Mutating a nanobody against a NarL/FixJ family response regulator

The target, a DNA-binding response regulator from Nonomuraea (possibly one domain of it): MTAIRVLIADDQADVRGAIMMILNGTDDIEVVGEAGDGEQAVTMARELRPDVVLMDVRMPRLDGVSAAGRLTGVCAVLILTTFATDEDASRARRAGVAGFLLKDTEATALVEAVRAAARGSG

The starting nanobody: EVQLVESGGGLVQPGGSLRLSCAASDYIYNIGIPGWYRQAPGKGREFVAAILSEGLTVYADSVKGRFTISRDNSKNTVYLQMNSLRAEDTAVYYCAAISLDDNGKFYWGQGTQVTVSS

Here is the predicted structure of the unmutated complex.
Amino acid sequence: MTAIRVLIADDQADVRGAIMMILNGTDDIEVVGEAGDGEQAVTMARELRPDVVLMDVRMPRLDGVSAAGRLTGVCAVLILTTFATDEDASRARRAGVAGFLLKDTEATALVEAVRAAARGSG
Amino acid sequence: EVQLVESGGGLVQPGGSLRLSCAASDYIYNIGIPGWYRQAPGKGREFVAAILSEGLTVYADSVKGRFTISRDNSKNTVYLQMNSLRAEDTAVYYCAAISLDDNGKFYWGQGTQVTVSS
Repeated sequence: MTAIRVLIADDQADVRGAIMMILNGTDDIEVVGEAGDGEQAVTMARELRPDVVLMDVRMPRLDGVSAAGRLTGVCAVLILTTFATDEDASRARRAGVAGFLLKDTEATALVEAVRAAARGSG
Repeated sequence: EVQLVESGGGLVQPGGSLRLSCAASDYIYNIGIPGWYRQAPGKGREFVAAILSEGLTVYADSVKGRFTISRDNSKNTVYLQMNSLRAEDTAVYYCAAISLDDNGKFYWGQGTQVTVSS
């Protein structure tokens, strides 16, 4: 299989950078773009056609769950959240996301979640 | 052009300690995220640690509690303190930095060998 292509969507540059550092520690995952808000995430995902979008929930202009809904059928979306609530899980299920992670998830778990999401997308 | 230069690698016995340093030729650590990777013989590159601009740190599971990343912005230098070293820590260690201003461009050092053997 070719490298898994990932778009990172988070409005905090430090968070995006940390995720890039973690994913760049693999030989099978490539970050192909970054988005700072949900509208940019949707536009870039349609243009770049990544295998997986790592999507923060709280972003300006368009929140990540709403953005995920707009990407149904385009790519797998993996939601990042500060904590998981019943409401978060319900919104994510309705949006059809590949899964969701806590932002304090360990580096290994993030990498495995991306790999799992990529397999489900294709 | 940003250059990253590692130092401090070497041969150490299991349970020993080493401190790696990575000096940058520019202010990349002020506008980016420095970190460390390693690559053992016959294995792919592995993330080790990163330090965010707010001082928060991220570690690979395999090194958490034993390794400490730190930085000294006045010297443009990032450190990796490696304690309780094990044979499986044997690898070439690379420092890296990602620029937050330059579309996430990575800058890489040349690597320094760390060997843990009895």

The site centers on a target helix running from Ala13 to Gly25, with greasy Met20, Met21 and Ile22 between polar Asp14 and Asn24. Nanobody numbering is sequential, and all mutations are in the nanobody. Every structure and binding outcome here is computed, not measured. Each mutant faces the incumbent, the best design so far.

Problem: CDR1's Pro34 grazes target Met21. Is predicted binding lower or higher after P34Y?

Solution: Neither; essentially the same, so proline stays. Tyrosine also just grazes Met21, apparently adding little.

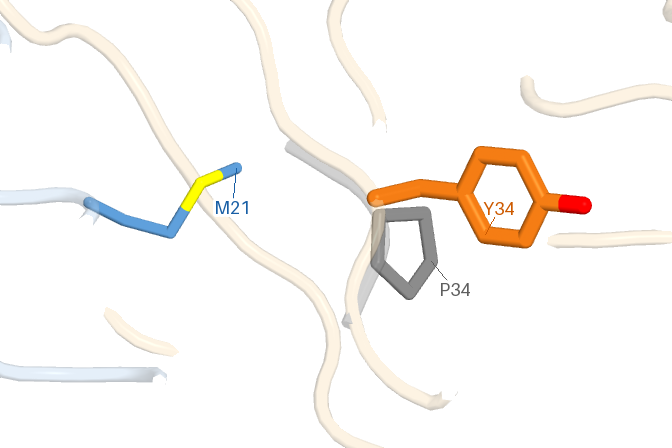
P34Y beside target Met21, with the old side chain gray, the new one orange and target residues blue. Each close-up shows one of several predicted models, with close polar atoms joined by dashes; only those that persist from model to model count as bonds in the text.

Problem: Ile33 rests against target Asp14, Gly17 and Met21, Ser53 hydrogen-bonds to Asp14, and Gly104 brushes Met20 and Glu34. Are I33P, S53P and G104L a good idea or a bad one?

Solution: Bad; predicted binding drops sharply, and no reliable complex emerges. Two prolines could distort the loops, but no mutation is tested alone.

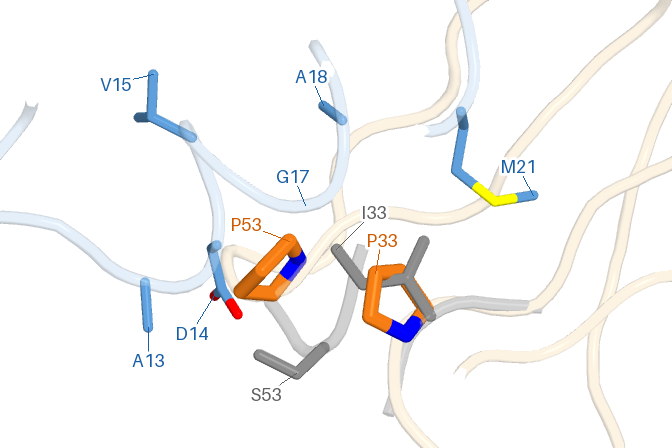
I33P and S53P on the incumbent's pose, near target Asp14, Gly17 and Met21.

Problem: CDR3's Phe106 lies against target Met20, Met21 and Asn24. Does F106Q leave binding better or worse?

Solution: Far better, by prediction, making this the incumbent. Gln106 hydrogen-bonds to Asn24, whose amide probably suits a polar partner better than a ring. Elsewhere, the nanobody's Leu52 and Leu56 meet target Asp14 as Ile33 and Ser53 let go, and its Asp61 gains a hydrogen bond to target Ala107's backbone.

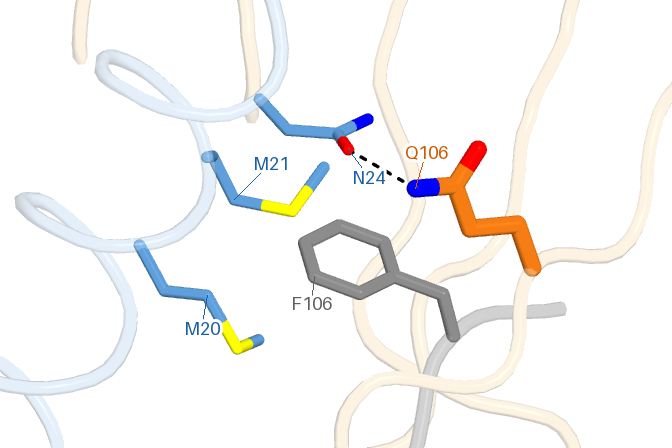
F106Q with target Met20, Met21 and Asn24.

Problem: Leu56 touches target Asp14, Tyr59 skims Ala107, and Leu100 sits on Met20. Is binding lower or higher after L56W, Y59V and L100Y?

Solution: Much lower in the prediction, with no trustworthy pose. The two added aromatics may crowd the interface.

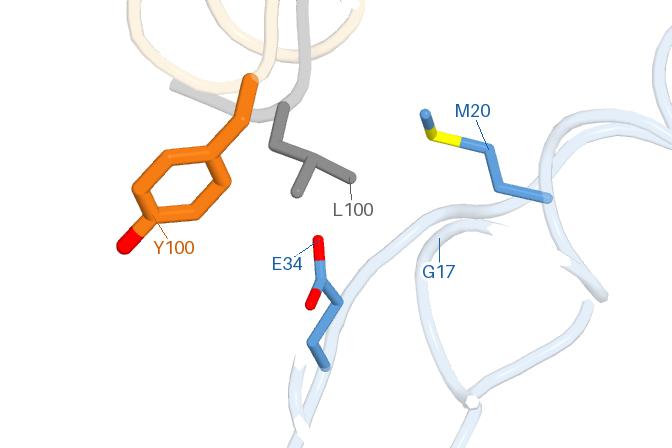
L100Y on the incumbent's pose, near target Gly17, Met20 and Glu34.

Problem: CDR2's Leu52 nestles against target Asp14, Gly17 and Ala18. L52F: good idea or bad?

Solution: Bad; expected affinity plunges and the placement becomes uncertain. Tiny Gly17 and Ala18 leave a shallow surface that probably fits leucine's shape better than a rigid ring.

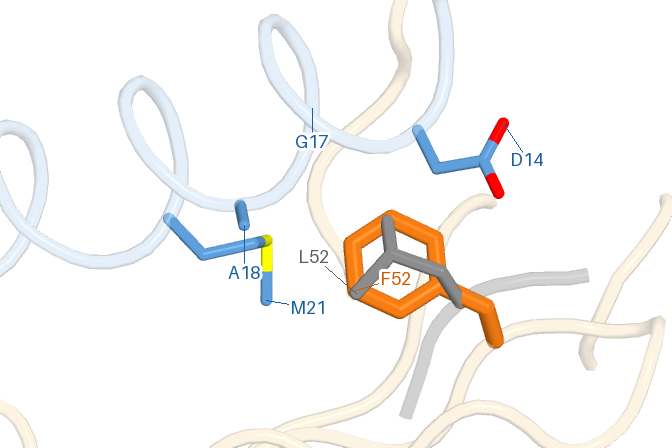
L52F beside target Asp14, Gly17, Ala18 and Met21.

Problem: Ser53 and Gly104 have no lasting target contact, while Leu56 touches target Asp14. Do S53T, L56G and G104T leave binding better or worse?

Solution: Better, as modelled, and all three join F106Q in the incumbent. Thr53 brushes Asp14, while Gly56 and Thr104 make no consistent contact. CDR3's Leu100 and Asn103 now reach target Glu34 and Val31, respectively. The benefit may be indirect, and no single mutation can claim it.

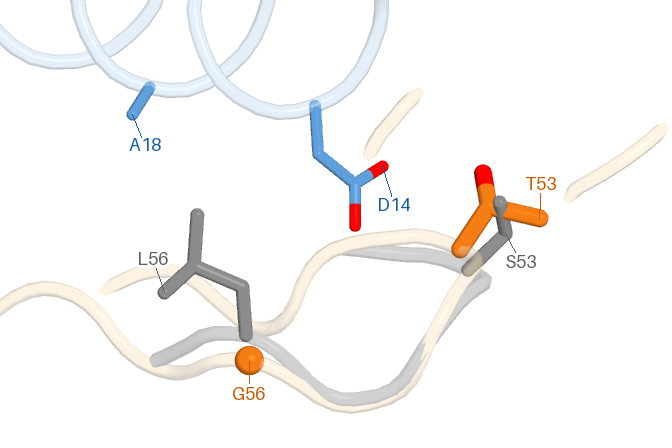
L56G and S53T near target Asp14 and Ala18.

Problem: Gly35 grazes target Met21, Glu54 leans on Asp14, and Asn103 touches Val31. Is binding lower or higher after G35D, E54L and N103R?

Solution: Far lower, the prediction says, with no dependable pose. A charge beside greasy Met21 is one suspect among three.

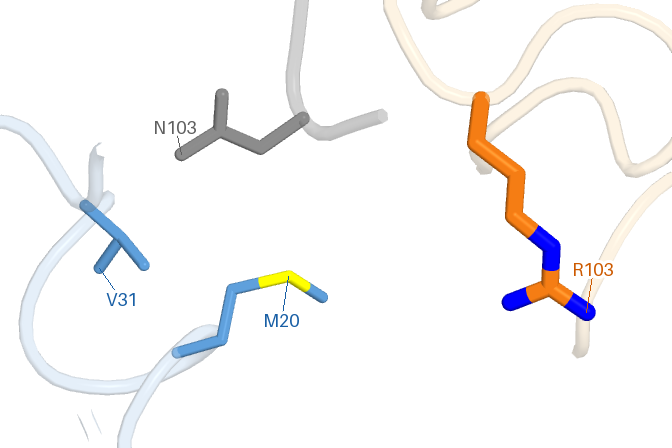
N103R on the incumbent's pose, near target Met20 and Val31.

Problem: Ile33 covers target Gly17 and Met21. Is I33V a good idea?

Solution: No; computed binding drops. Valine keeps Met21 but loses Gly17, and the nanobody's Glu54, Ile98 and Leu100 each lose a contact. Isoleucine's extra carbon seems to help span the helix.

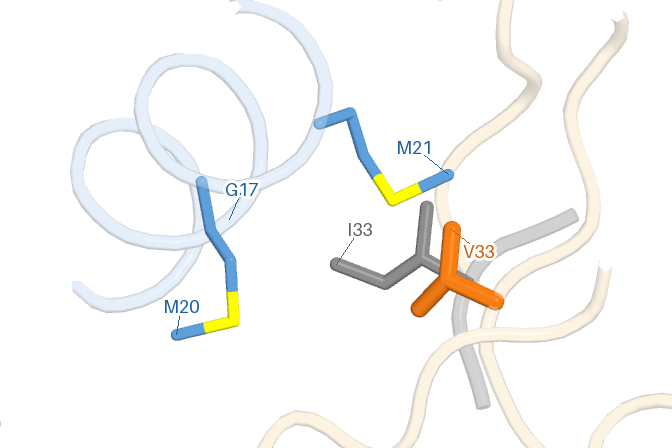
I33V with target Gly17, Met20 and Met21.

Problem: CDR3's Ile98 presses against target Met20, Met21 and Asn24. Does I98V leave binding better or worse?

Solution: Worse, by prediction. Valine keeps those partners, but Ile33 loses target Gly17 and Leu52 loses target Ala18. The smaller side chain may subtly reseat the nanobody.

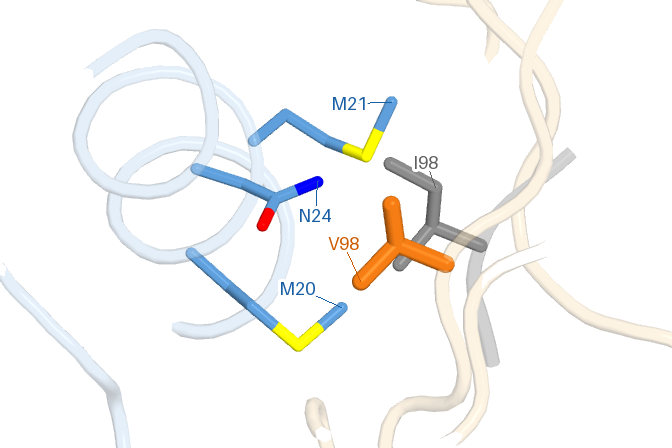
I98V with target Met20, Met21 and Asn24.

Problem: CDR2's Glu54 lies against target Asp14, another acid. Is binding lower or higher after E54V?

Solution: Predicted binding is much lower. Valine still touches Asp14, while CDR3 loses target Glu34 and Val31. Removing a like charge might have helped, and the local contacts don't explain the loss.

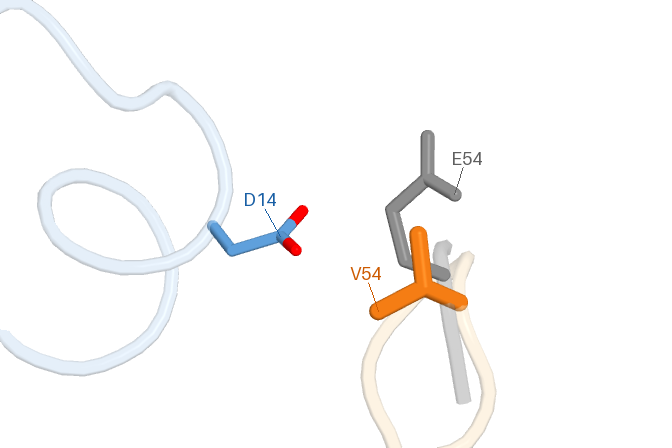
E54V next to target Asp14.

Problem: Tyr59 skims target Ala107, Ile98 meets Met20, Met21 and Asn24, and Asn103 meets Val31. Are Y59T, I98R and N103L a good idea or a bad one?

Solution: Bad; modelled binding falls steeply. Thr59 loses touch, Arg98 trades target Asn24 for Gly17, and Leu103 moves to target Arg16, Met20 and Glu34. Arginine's charge against the methionines could be costly, though the mutations can't be separated.

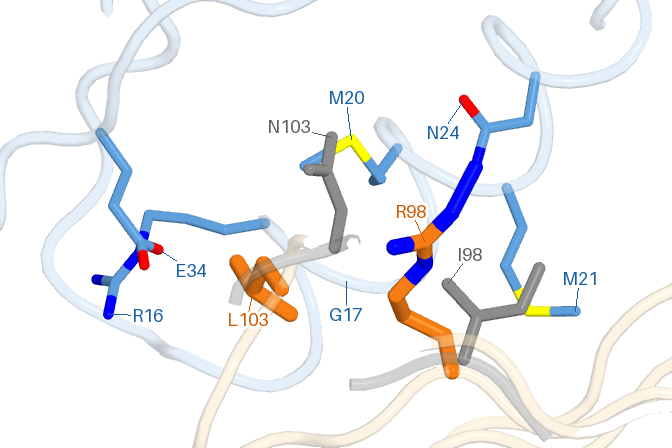
I98R and N103L near target Arg16, Met20, Met21 and Glu34, with the old binder laid onto the new pose.

Problem: Leu52 covers target Asp14, Gly17 and Ala18, Ile98 the methionines and Asn24, and Asn103 Val31. Do L52W, I98L and N103D leave binding better or worse?

Solution: Far worse in the prediction, with no credible complex. Tryptophan may repeat phenylalanine's trouble at 52, though the others could contribute.

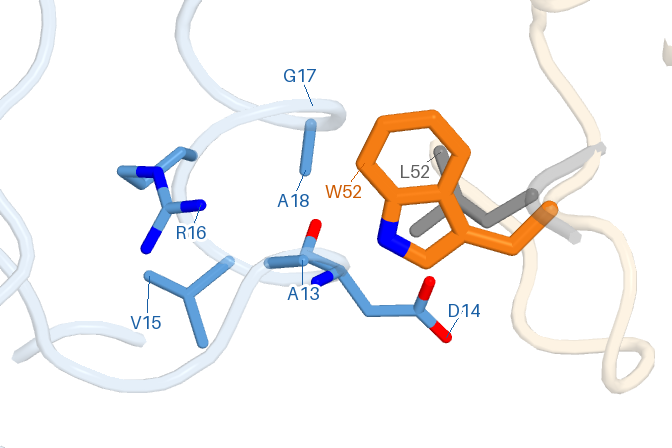
L52W on the incumbent's pose, near target Asp14, Gly17 and Ala18.

Problem: Ile33 and Leu52 flank target Gly17, and Pro34 grazes Met21. Is binding lower or higher after I33Q, P34V and L52F?

Solution: Expected binding is far lower, and the pose is unreliable. L52F alone did as much to an earlier incumbent, so this says little about the other two.

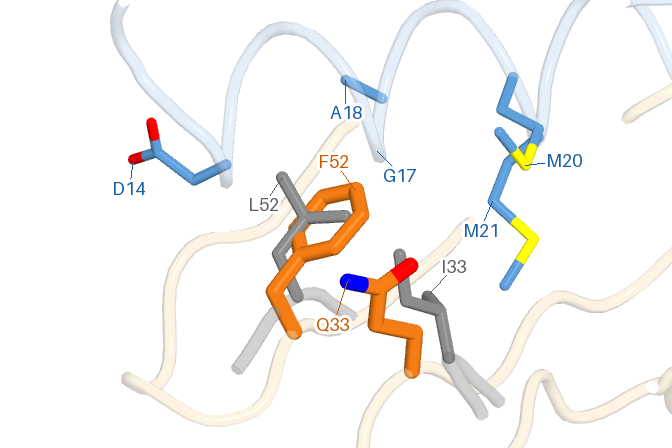
L52F and I33Q near target Asp14, Gly17, Ala18 and Met21.

Problem: Leu52 still touches target Asp14, Gly17 and Ala18. L52P: good idea or bad?

Solution: Bad; predicted binding drops. Proline keeps Asp14 and Ala18 but misses Gly17, while the nanobody's Glu54 and Asn103 lose their contacts. Again, leucine's particular shape seems to matter.

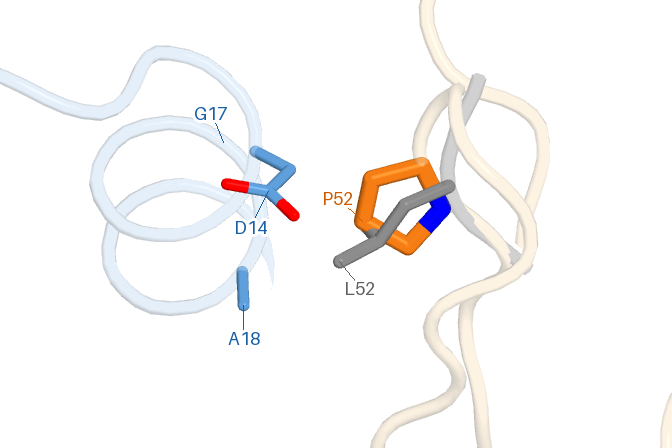
L52P with target Asp14, Gly17 and Ala18.

Problem: Val58 rests on target Ala18 and Ile22, Ser99 brushes Met20, and Leu100 touches Arg16, Met20 and Glu34. Do V58A, S99G and L100Y leave binding better or worse?

Solution: Much worse, as computed. Ala58 only grazes target Ala18, Gly99 still brushes Met20, and Tyr100 merely skims Ala13, Met20 and Glu34. Looser packing at 58 and 100 is a plausible cause.

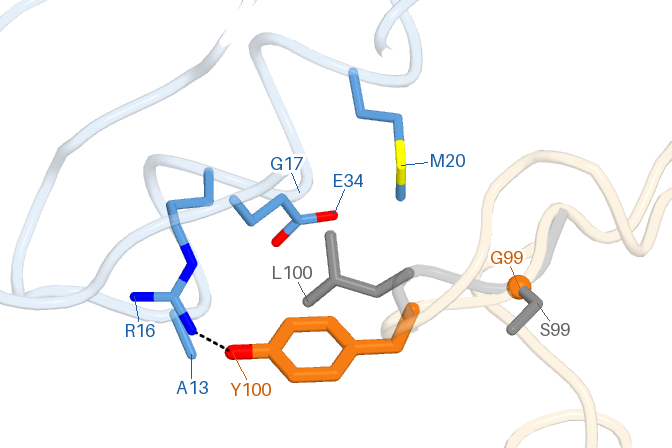
L100Y and S99G near target Ala13, Arg16, Met20 and Glu34.

Problem: Gly35 grazes target Met21, Leu52 covers Asp14, Gly17 and Ala18, and Glu54 touches Asp14. Is binding lower or higher after G35V, L52I and E54W?

Solution: Far lower by prediction, without a convincing pose. Added bulk or altered branching could spoil the fit, but the culprit is unclear.

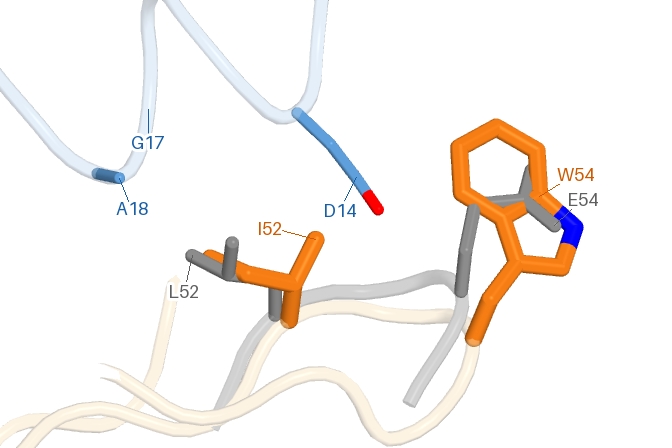
L52I and E54W on the incumbent's pose, near target Asp14, Gly17 and Ala18.

The best design carries S53T, L56G, G104T and F106Q. It is predicted to bind far better than the start, with moderate confidence in its interface.

Its sequence: EVQLVESGGGLVQPGGSLRLSCAASDYIYNIGIPGWYRQAPGKGREFVAAILTEGGTVYADSVKGRFTISRDNSKNTVYLQMNSLRAEDTAVYYCAAISLDDNTKQYWGQGTQVTVSS

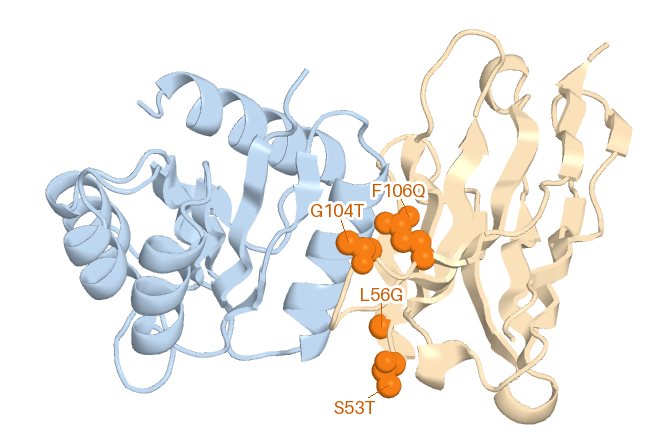
The final complex, with the target pale blue, the nanobody pale orange and the changed side chains as orange spheres.

The predictions favor medium-sized aliphatic side chains along the target helix: Ile33 over Gly17 and Met21, Leu52 over Asp14, Gly17 and Ala18, and Ile98 against both methionines. Val58 and Leu100 extend that packing. The framework's Tyr37 and Phe47 also cover target Met21, while its Arg45 and Asp61 hydrogen-bond to target Asn24 and Thr108, respectively, though none of these four was varied.

At nanobody position 106, the predictions favor glutamine, a hydrogen-bond partner for target Asn24. They prefer glutamate to valine at 54 despite the neighboring acid, and tolerate tyrosine at 34. They argue against shrinking Ile33 or Ile98 and against replacing Leu52 with an aromatic or proline. Extra bulk or charge near the methionines also looks risky, although that evidence comes only from combined mutations.